# Minibinder variants against a DUF1818 domain-containing protein

The target is a DUF1818 domain-containing protein from Cyanophyceae.

Target sequence: MERLIKSGDGWRIGWNPNAAKYQGLVGTDDWAVELTAAEIDDFCRLLAQLADTMKQLTAELMDEEKIACEAESDLLWMEVEGYPQKYSLRFILNSGRCAEGKWPASAVPGLLQATRMLKVF

Starting minibinder: NDEAFVIFRSGDMRLRARGAEGSLEVFLRVIRAMRRLYPEFVMDWRHGDRVFHVRYDDRGVEIEEQ

A model of the two together, with the target as the first chain:
């Protein structure tokens, strides 16, 4: 399987199945964090869960109502914050690497779509 | 700060949600939304100086003021 890197305005995601330890990569134009296969799986899964939660809240809340949602696995913590239709994202690895990342709301839709495409492939 | 969080057991995943301070109607709508996604959760909600603890599971919804 070939190395894959996708990017958009304010985000990138990568997958290298041949890497010895860090098969995944997430980031922005300015930075990136290497992830194990298990960590990128959790990243994609938690982001999908948070996006589904924000979608449900859109049906119930007015557009001007802010909310924050957090999800956590044994490997990482993730939070979205803002309005149900327009929110930022951040995450923190629960490892000794102490890595974290943040994306502005403008980057989140593209990143979310890319993580969903990655899981299909 | 209004705080709402959802905790559920599904492997290694835990989820929490927080809202802005809001009316009782907003609070009840958030509970309804979370019930669509999660089979069980706990949540705290602040309304003014008062905090309400919500538990949802297969027995139903339980709300208790802290």
């Amino acid at each position: 399987m070939e190395r894959l890197i996708k990017s958009g305005d304010g985000w990138r995601i990568g997958w290298n199945p041949n890497a010895a330890k860090y098969q995944g990569l997430v980031g922005t134009d300015d930075w990136a964090v290497e992830l194990t296969a298990a960590e990128i799986d959790d990243f994609c899964r938690l982001l999908a869960q948070l996006a589904d939660t924000m979608k449900q809240l859109t049906a119930e809340l007015m557009d001007e109502e802010k909310i924050a949602c957090e999800a956590e696995s044994d490997l990482l913590w993730m939070e979205v914050e803002g309005y149900p239709q327009k929110y930022s994202l951040r995450f923190i690895l629960n490892s000794g690497r102490c890595a974290e990342g943040k994306w502005p709301a403008s980057a989140v839709p593209g990143l979310l779509q890319a993580t969903r495409m990655l899981k299909v492939f | 700060n209004d705080e709402a969080f959802v905790i559920f057991r599904s492997g290694d995943m835990r989820l929490r949600a927080r809202g802005a301070e809001g009316s009782l109607e907003v609070f009840l709508r958030v509970i309804r939304a979370m019930r669509r996604l999660y089979p069980e959760f706990v949540m705290d909600w602040r309304h003014g100086d008062r905090v309400f603890h919500v538990r949802y599971d297969d027995r139903g919804v339980e709300i208790e003021e802290q």

Every structure and outcome described here is computed, and none rests on a binding measurement.

## 1. R16G

R16G leaves predicted binding about the same, so the starting design is kept. The mutation removes a long, positive side chain from the binder's second strand. Neither design is placed on the target with confidence, so there are no reliable contacts to compare.

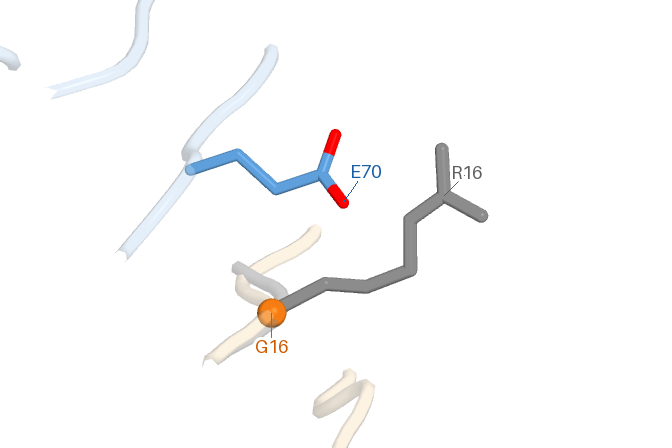
R16G near target Glu70, with the old side chain in gray, the new residue in orange and the target in blue. The close-ups each come from a single predicted structure, whose polar contacts are dashed; the text follows the consensus of the predictions, so the two can differ.

## 2. R18N

With R18N, predicted binding is essentially unchanged, and the mutation is set aside. A short, neutral amide replaces another arginine on the binder's second strand, and the modelled complex remains uncertain.

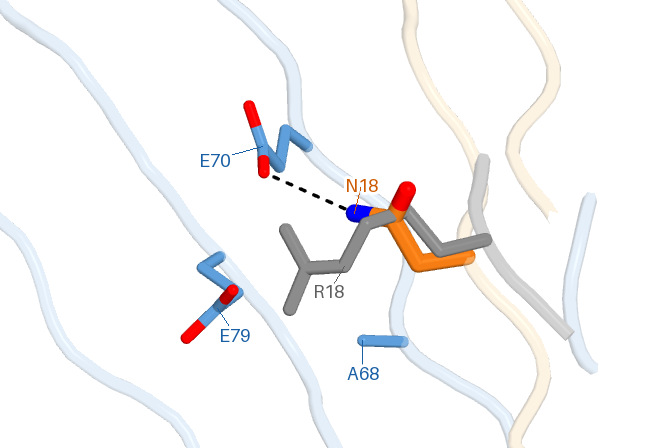
R18N with target Ala68, Glu70 and Glu79.

## 3. Y38I

Y38I weakens predicted binding, and the binder keeps Tyr38. This loop position trades an aromatic ring and its hydroxyl for a branched aliphatic group. Neither version docks convincingly, so contacts cannot explain the loss.

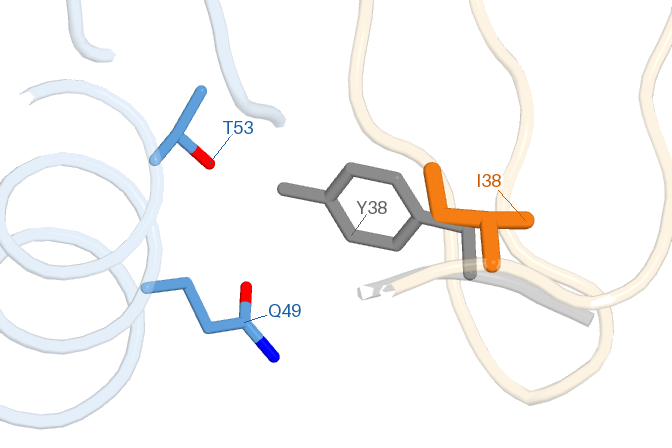
Y38I with target Gln49 and Thr53.

## 4. R14E

R14E makes no appreciable difference to predicted binding and is not carried forward. Reversing this charge on the second strand still leaves the binder without a well-defined position on the target.

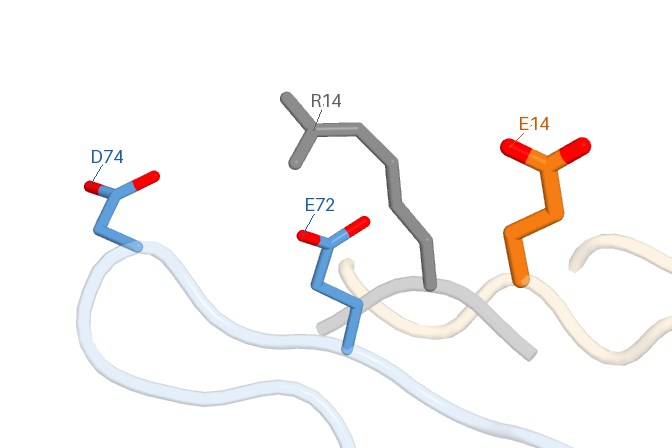
R14E with target Glu72 and Asp74.

## 5. L15K + R36M

For L15K + R36M, predicted binding is weaker, and the starting design stays. The binder gains a charge at a hydrophobic strand position and loses one from its first helix. With two mutations and no trustworthy geometry, the cause is unresolved.

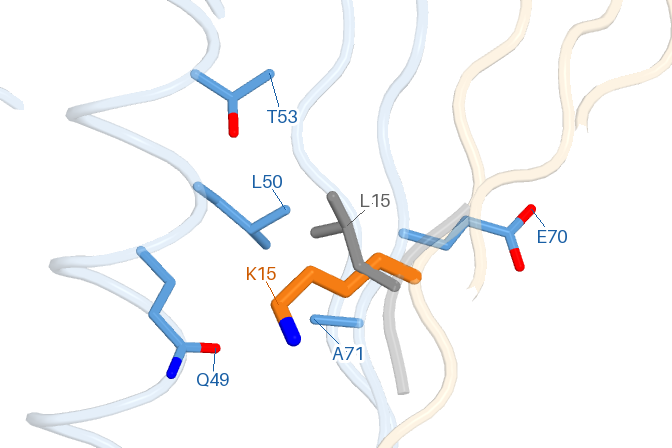
L15K with target Gln49, Leu50, Thr53, Glu70 and Ala71.

## 6. G19F

G19F makes predicted binding much stronger and becomes the best design so far. The binder now has a confident placement, with Phe19 reaching from its second strand to target Leu57, Leu61, Glu65 and Ile67.

The target's two leucines and isoleucine offer a hydrophobic patch that a phenyl ring can cover and glycine cannot. Replacing a flexible glycine may also steady the binder's strand, and both effects could contribute.

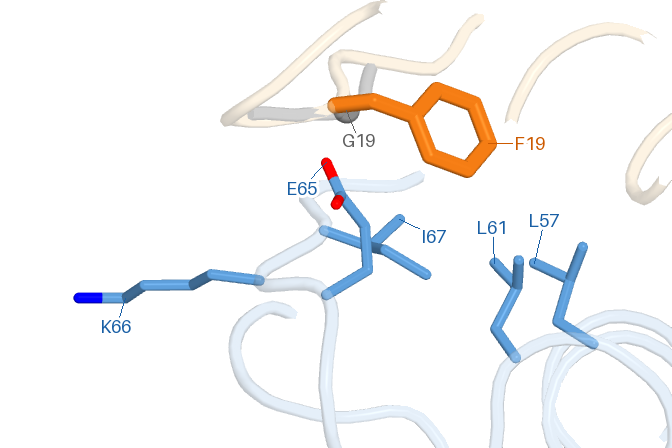
G19F with target Leu57, Leu61, Glu65, Lys66 and Ile67.

## 7. R32Y + R36L

R32Y + R36L gives weaker predicted binding, so both arginines stay on the binder's helix. Arg32 forms a salt bridge with target Glu60, whereas Tyr32 only rests against it. Binder Arg36 grazes target Gln56 and Glu60, while Leu36 sits against Gln56.

Elsewhere, binder Arg29 loses its hydrogen bond to the backbone of target Glu60, and binder Ala33 loses contact with target Leu57. Removing positive charge beside Glu60 is a plausible cause, although neither mutation is tested alone.

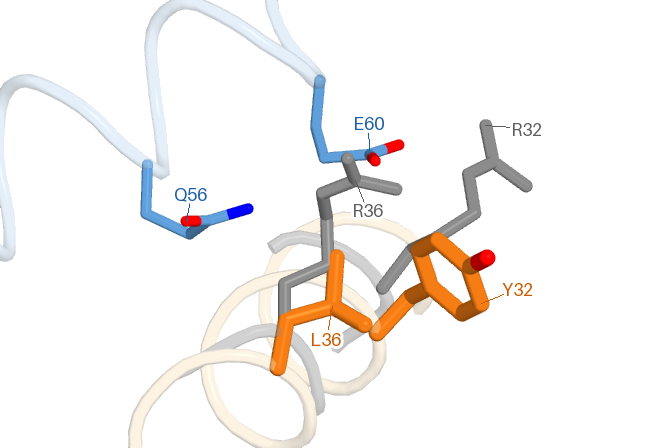
R32Y + R36L with target Gln56 and Glu60.

## 8. L37Q

With L37Q, predicted binding is weaker, and the binder retains Leu37. This helix residue lies against target Asp52 and Gln56. Glutamine keeps both contacts and adds a hydrogen bond to the backbone of target Thr53. That bond may not repay the cost of taking a polar amide out of water, which suggests a preference for a nonpolar side chain despite the polar neighbors.

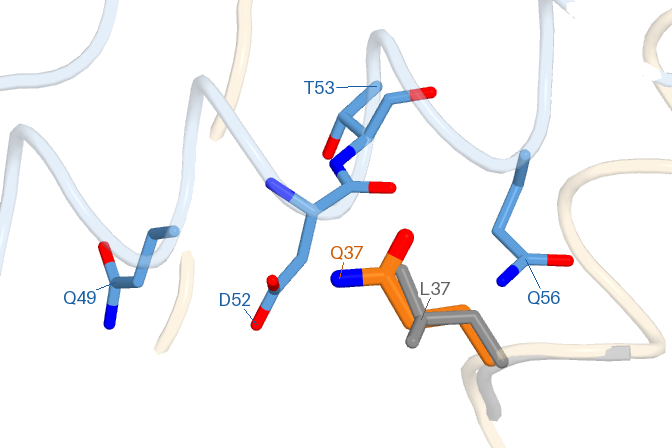
L37Q with target Gln49, Asp52, Thr53 and Gln56.

## 9. L15G + R29H

L15G + R29H makes predicted binding much weaker, and neither mutation is kept. Binder Leu15 contacts target Thr53 and Cys69, while Gly15 only brushes target Glu70. On the binder's helix, His29 preserves the hydrogen bond to the backbone of target Glu60 and adds one to its side chain, but gives up contact with target Leu61. Binder Leu37 gains contact with target Thr53.

Glycine could leave a cavity and loosen the strand, but its effect cannot be separated from that of the histidine.

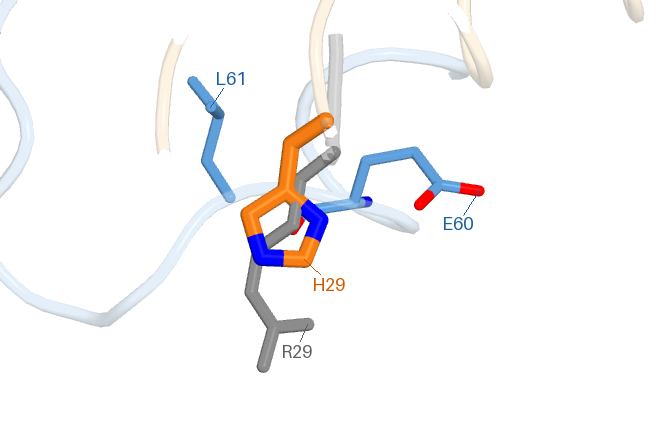
R29H with target Glu60 and Leu61.

## 10. F19R

After F19R, predicted binding is much weaker, so binder Phe19 stays. Arginine abandons target Leu57, Leu61 and Ile67 and makes only glancing contact with target Glu65 and Lys66. Binder Ala20 loses its backbone hydrogen bonds to those last two residues, and binder Leu15 parts from target Thr53.

New contacts, from binder Ala17 to target Ile67 and binder Leu37 to target Thr53, do not compensate. A charged group probably suits the hydrophobic patch poorly and unsettles the adjacent backbone pairing.

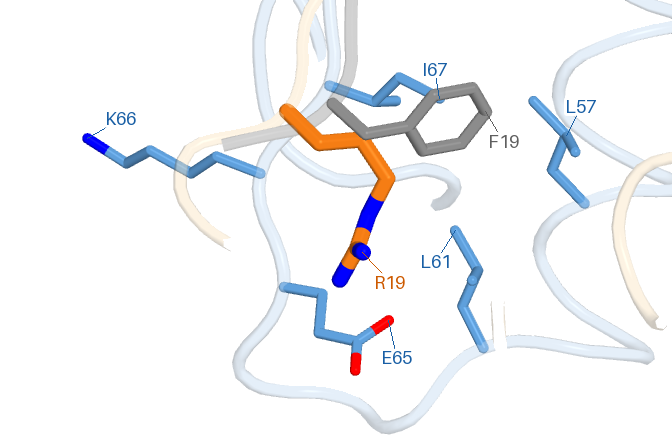
F19R with target Leu57, Leu61, Glu65, Lys66 and Ile67.

## 11. A17M

A17M strengthens predicted binding and joins G19F in the best design so far. Both alanine and methionine contact target Cys69 from the binder's second strand, and neighboring binder Arg16 gains a salt bridge to target Glu72. The longer, flexible side chain may fill the space beside Cys69 more completely, though it acquires no new partner and the benefit could be partly indirect.

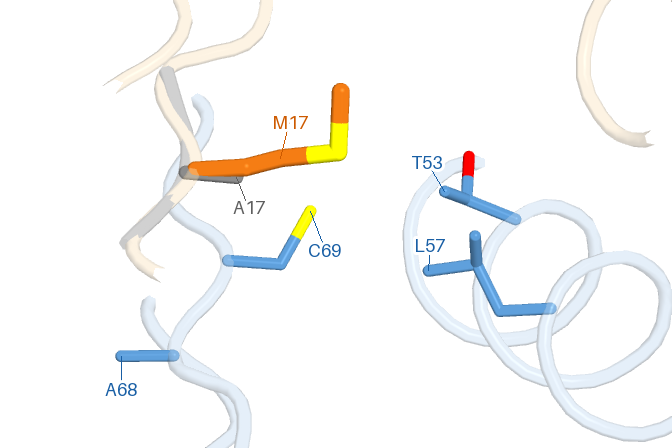
A17M with target Thr53, Leu57, Ala68 and Cys69.

## 12. F19V

F19V leaves predicted binding about level, and the binder keeps Phe19. Valine no longer reaches target Leu57 or Leu61 and only skims target Glu65, Lys66 and Ile67. Binder Val26 gains contact with target Glu65, but binder Leu15 loses target Cys69, and binder Arg16 loses its salt bridges to target Glu70 and Glu72.

The contacts do not explain this tolerance. With Met17 in the binder, a nonpolar residue that favors strand geometry may be enough at position 19.

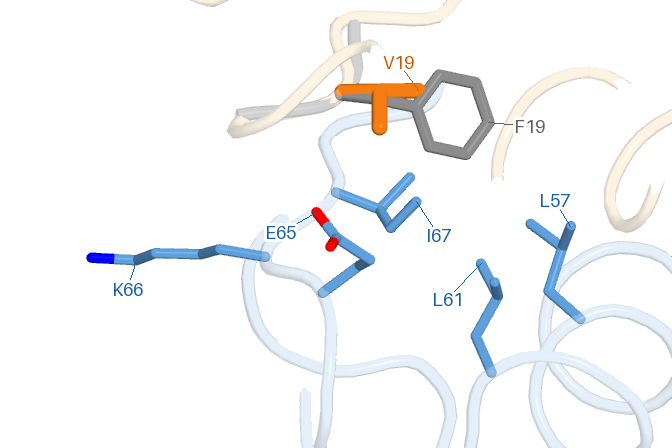
F19V with target Leu57, Leu61, Glu65, Lys66 and Ile67.

## 13. F19L + E21S

For F19L + E21S, predicted binding is about the same, and neither mutation is adopted. Binder Leu19 holds on to target Glu65 and Ile67 but not Leu57 or Leu61. In the binder's adjoining loop, Ser21 keeps the backbone hydrogen bond to target Glu65 while removing a negative charge close to it, and Ala20 no longer rests against target Lys66. Reduced repulsion might offset reduced packing, or both changes might matter little.

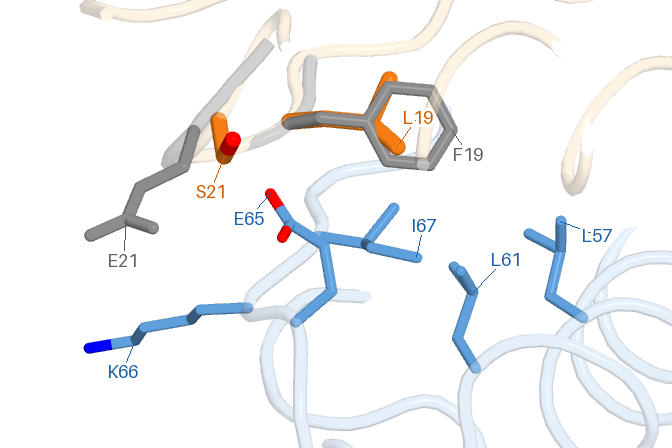
F19L + E21S with target Leu57, Leu61, Glu65, Lys66 and Ile67.

## 14. L37F

L37F has little effect on predicted binding, so binder Leu37 remains. Phenylalanine meets the same target residues, Asp52 and Gln56, and binder Tyr38 gains a hydrogen bond to target Thr53. Together with L37Q, this suggests that nonpolar character matters more here than exact size.

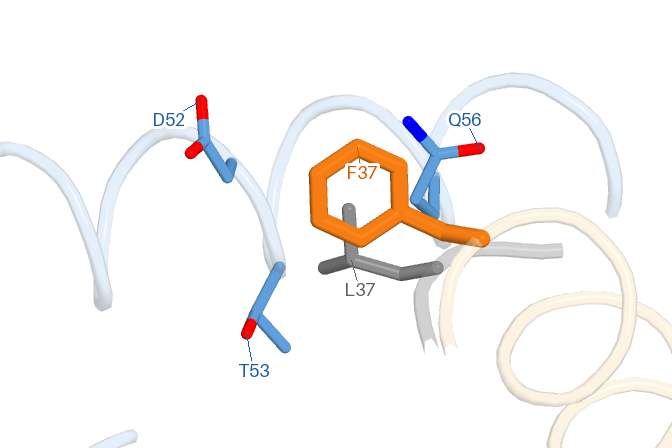
L37F with target Asp52, Thr53 and Gln56.

## 15. M13E + R29A

With M13E + R29A, predicted binding is stronger, and both mutations enter the best design so far. Binder Glu13 lies against target Gln49, as methionine does. Binder Ala29 still touches target Glu60 and Leu61, without arginine's hydrogen bond to the Glu60 backbone.

Target Gln49 gains a backbone hydrogen bond from binder Arg14 and a contact with binder Leu15. Meanwhile, binder Leu15, Val30 and Ala33 lose contact with target Cys69, Leu57 and Glu60, respectively. The binder may settle a little differently, and alanine suits a helix, but neither mutation can be credited alone.

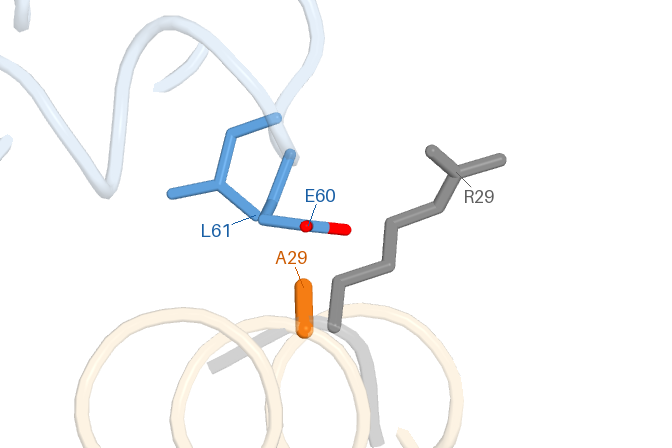
R29A with target Glu60 and Leu61.

## 16. A33Q + M34F

A33Q + M34F leads to much weaker predicted binding and is dropped. Binder Ala33 fits against target Gln56 and Leu57, whereas Gln33 hydrogen-bonds to target Gln56 and Glu60 and loses Leu57. Binder position 34 contacts target Thr53 with either side chain.

Along the binder's helix, Ala29, Arg32 and Arg36 lose their packing against target Leu61, Glu60 and Gln56, respectively. Binder Leu15 regains target Cys69, and binder Gly22 adds a backbone hydrogen bond to target Glu65. The pattern suggests that extra bulk at one or both positions displaces the helix.

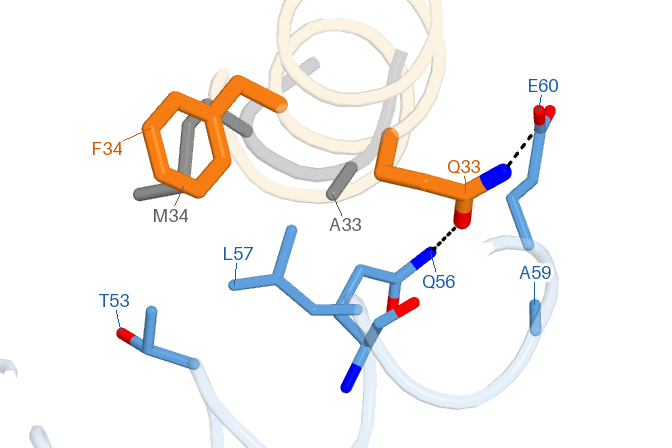
A33Q + M34F with target Thr53, Gln56, Leu57, Ala59 and Glu60.

## 17. E13K

E13K leaves predicted binding much as it is, and binder Glu13 is retained. Lysine makes only faint contact with target Gln49, and binder Arg14 loses its backbone hydrogen bond to that residue. Tolerance of a charge reversal suggests that the gain from M13E + R29A does not depend on a negative charge at position 13.

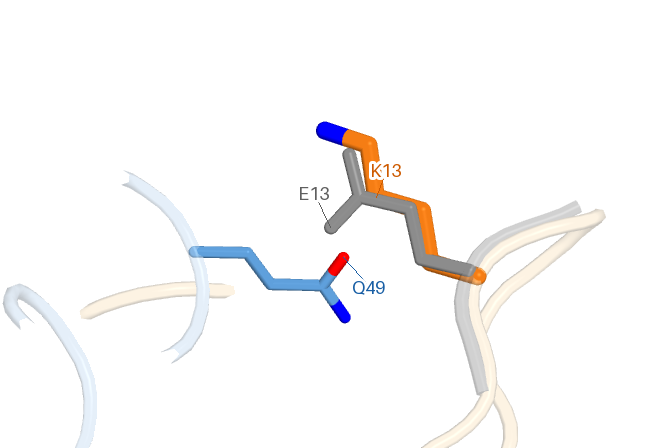
E13K with target Gln49.

## The best design and what the predictions favor

The best design overall carries M13E + A17M + G19F + R29A. Its predicted binding is much stronger than that of the starting design, and its interface is modelled with confidence.

Final sequence: NDEAFVIFRSGDERLRMRFAEGSLEVFLAVIRAMRRLYPEFVMDWRHGDRVFHVRYDDRGVEIEEQ

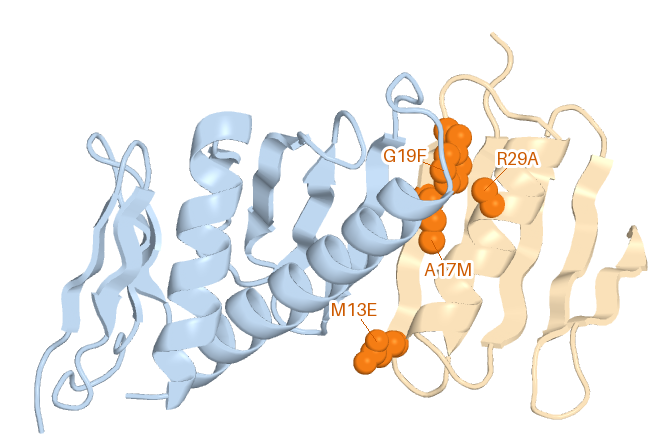
The final complex, with the target in pale blue, the binder in pale orange and the side chains that differ from the start as orange spheres.

The predictions favor a binder that pairs a strand with the target's backbone and lays a helix alongside. Binder Arg16, Arg18 and Ala20 form backbone hydrogen bonds with target Glu70, Ala68 and Lys66, respectively, and Arg18 adds a salt bridge to target Glu81.

On the binder's strand, the clearest preference is for a hydrophobic residue at position 19, facing target Leu61 and Ile67. Phenylalanine is far better than glycine or arginine, while valine and leucine are tolerated in the variants tested with Met17. Methionine is favored over alanine at position 17, beside target Cys69. Binder Leu15 seems worth keeping, though it is only replaced in paired mutations, and position 13 accepts either charge.

On the binder's helix, the predictions favor leucine or phenylalanine at position 37, against target Asp52 and Gln56. Paired mutations point more tentatively to small residues at 29 and 33, and to arginines at 32 and 36, which both form salt bridges with target Glu60 in the final model. The binder changes to avoid are glycine or arginine at 19, glutamine at 37, removing both of those arginines, and enlarging 33 and 34 together. Extra hydrogen bonds do not by themselves strengthen predicted binding, and preserving the nonpolar fit appears to matter more.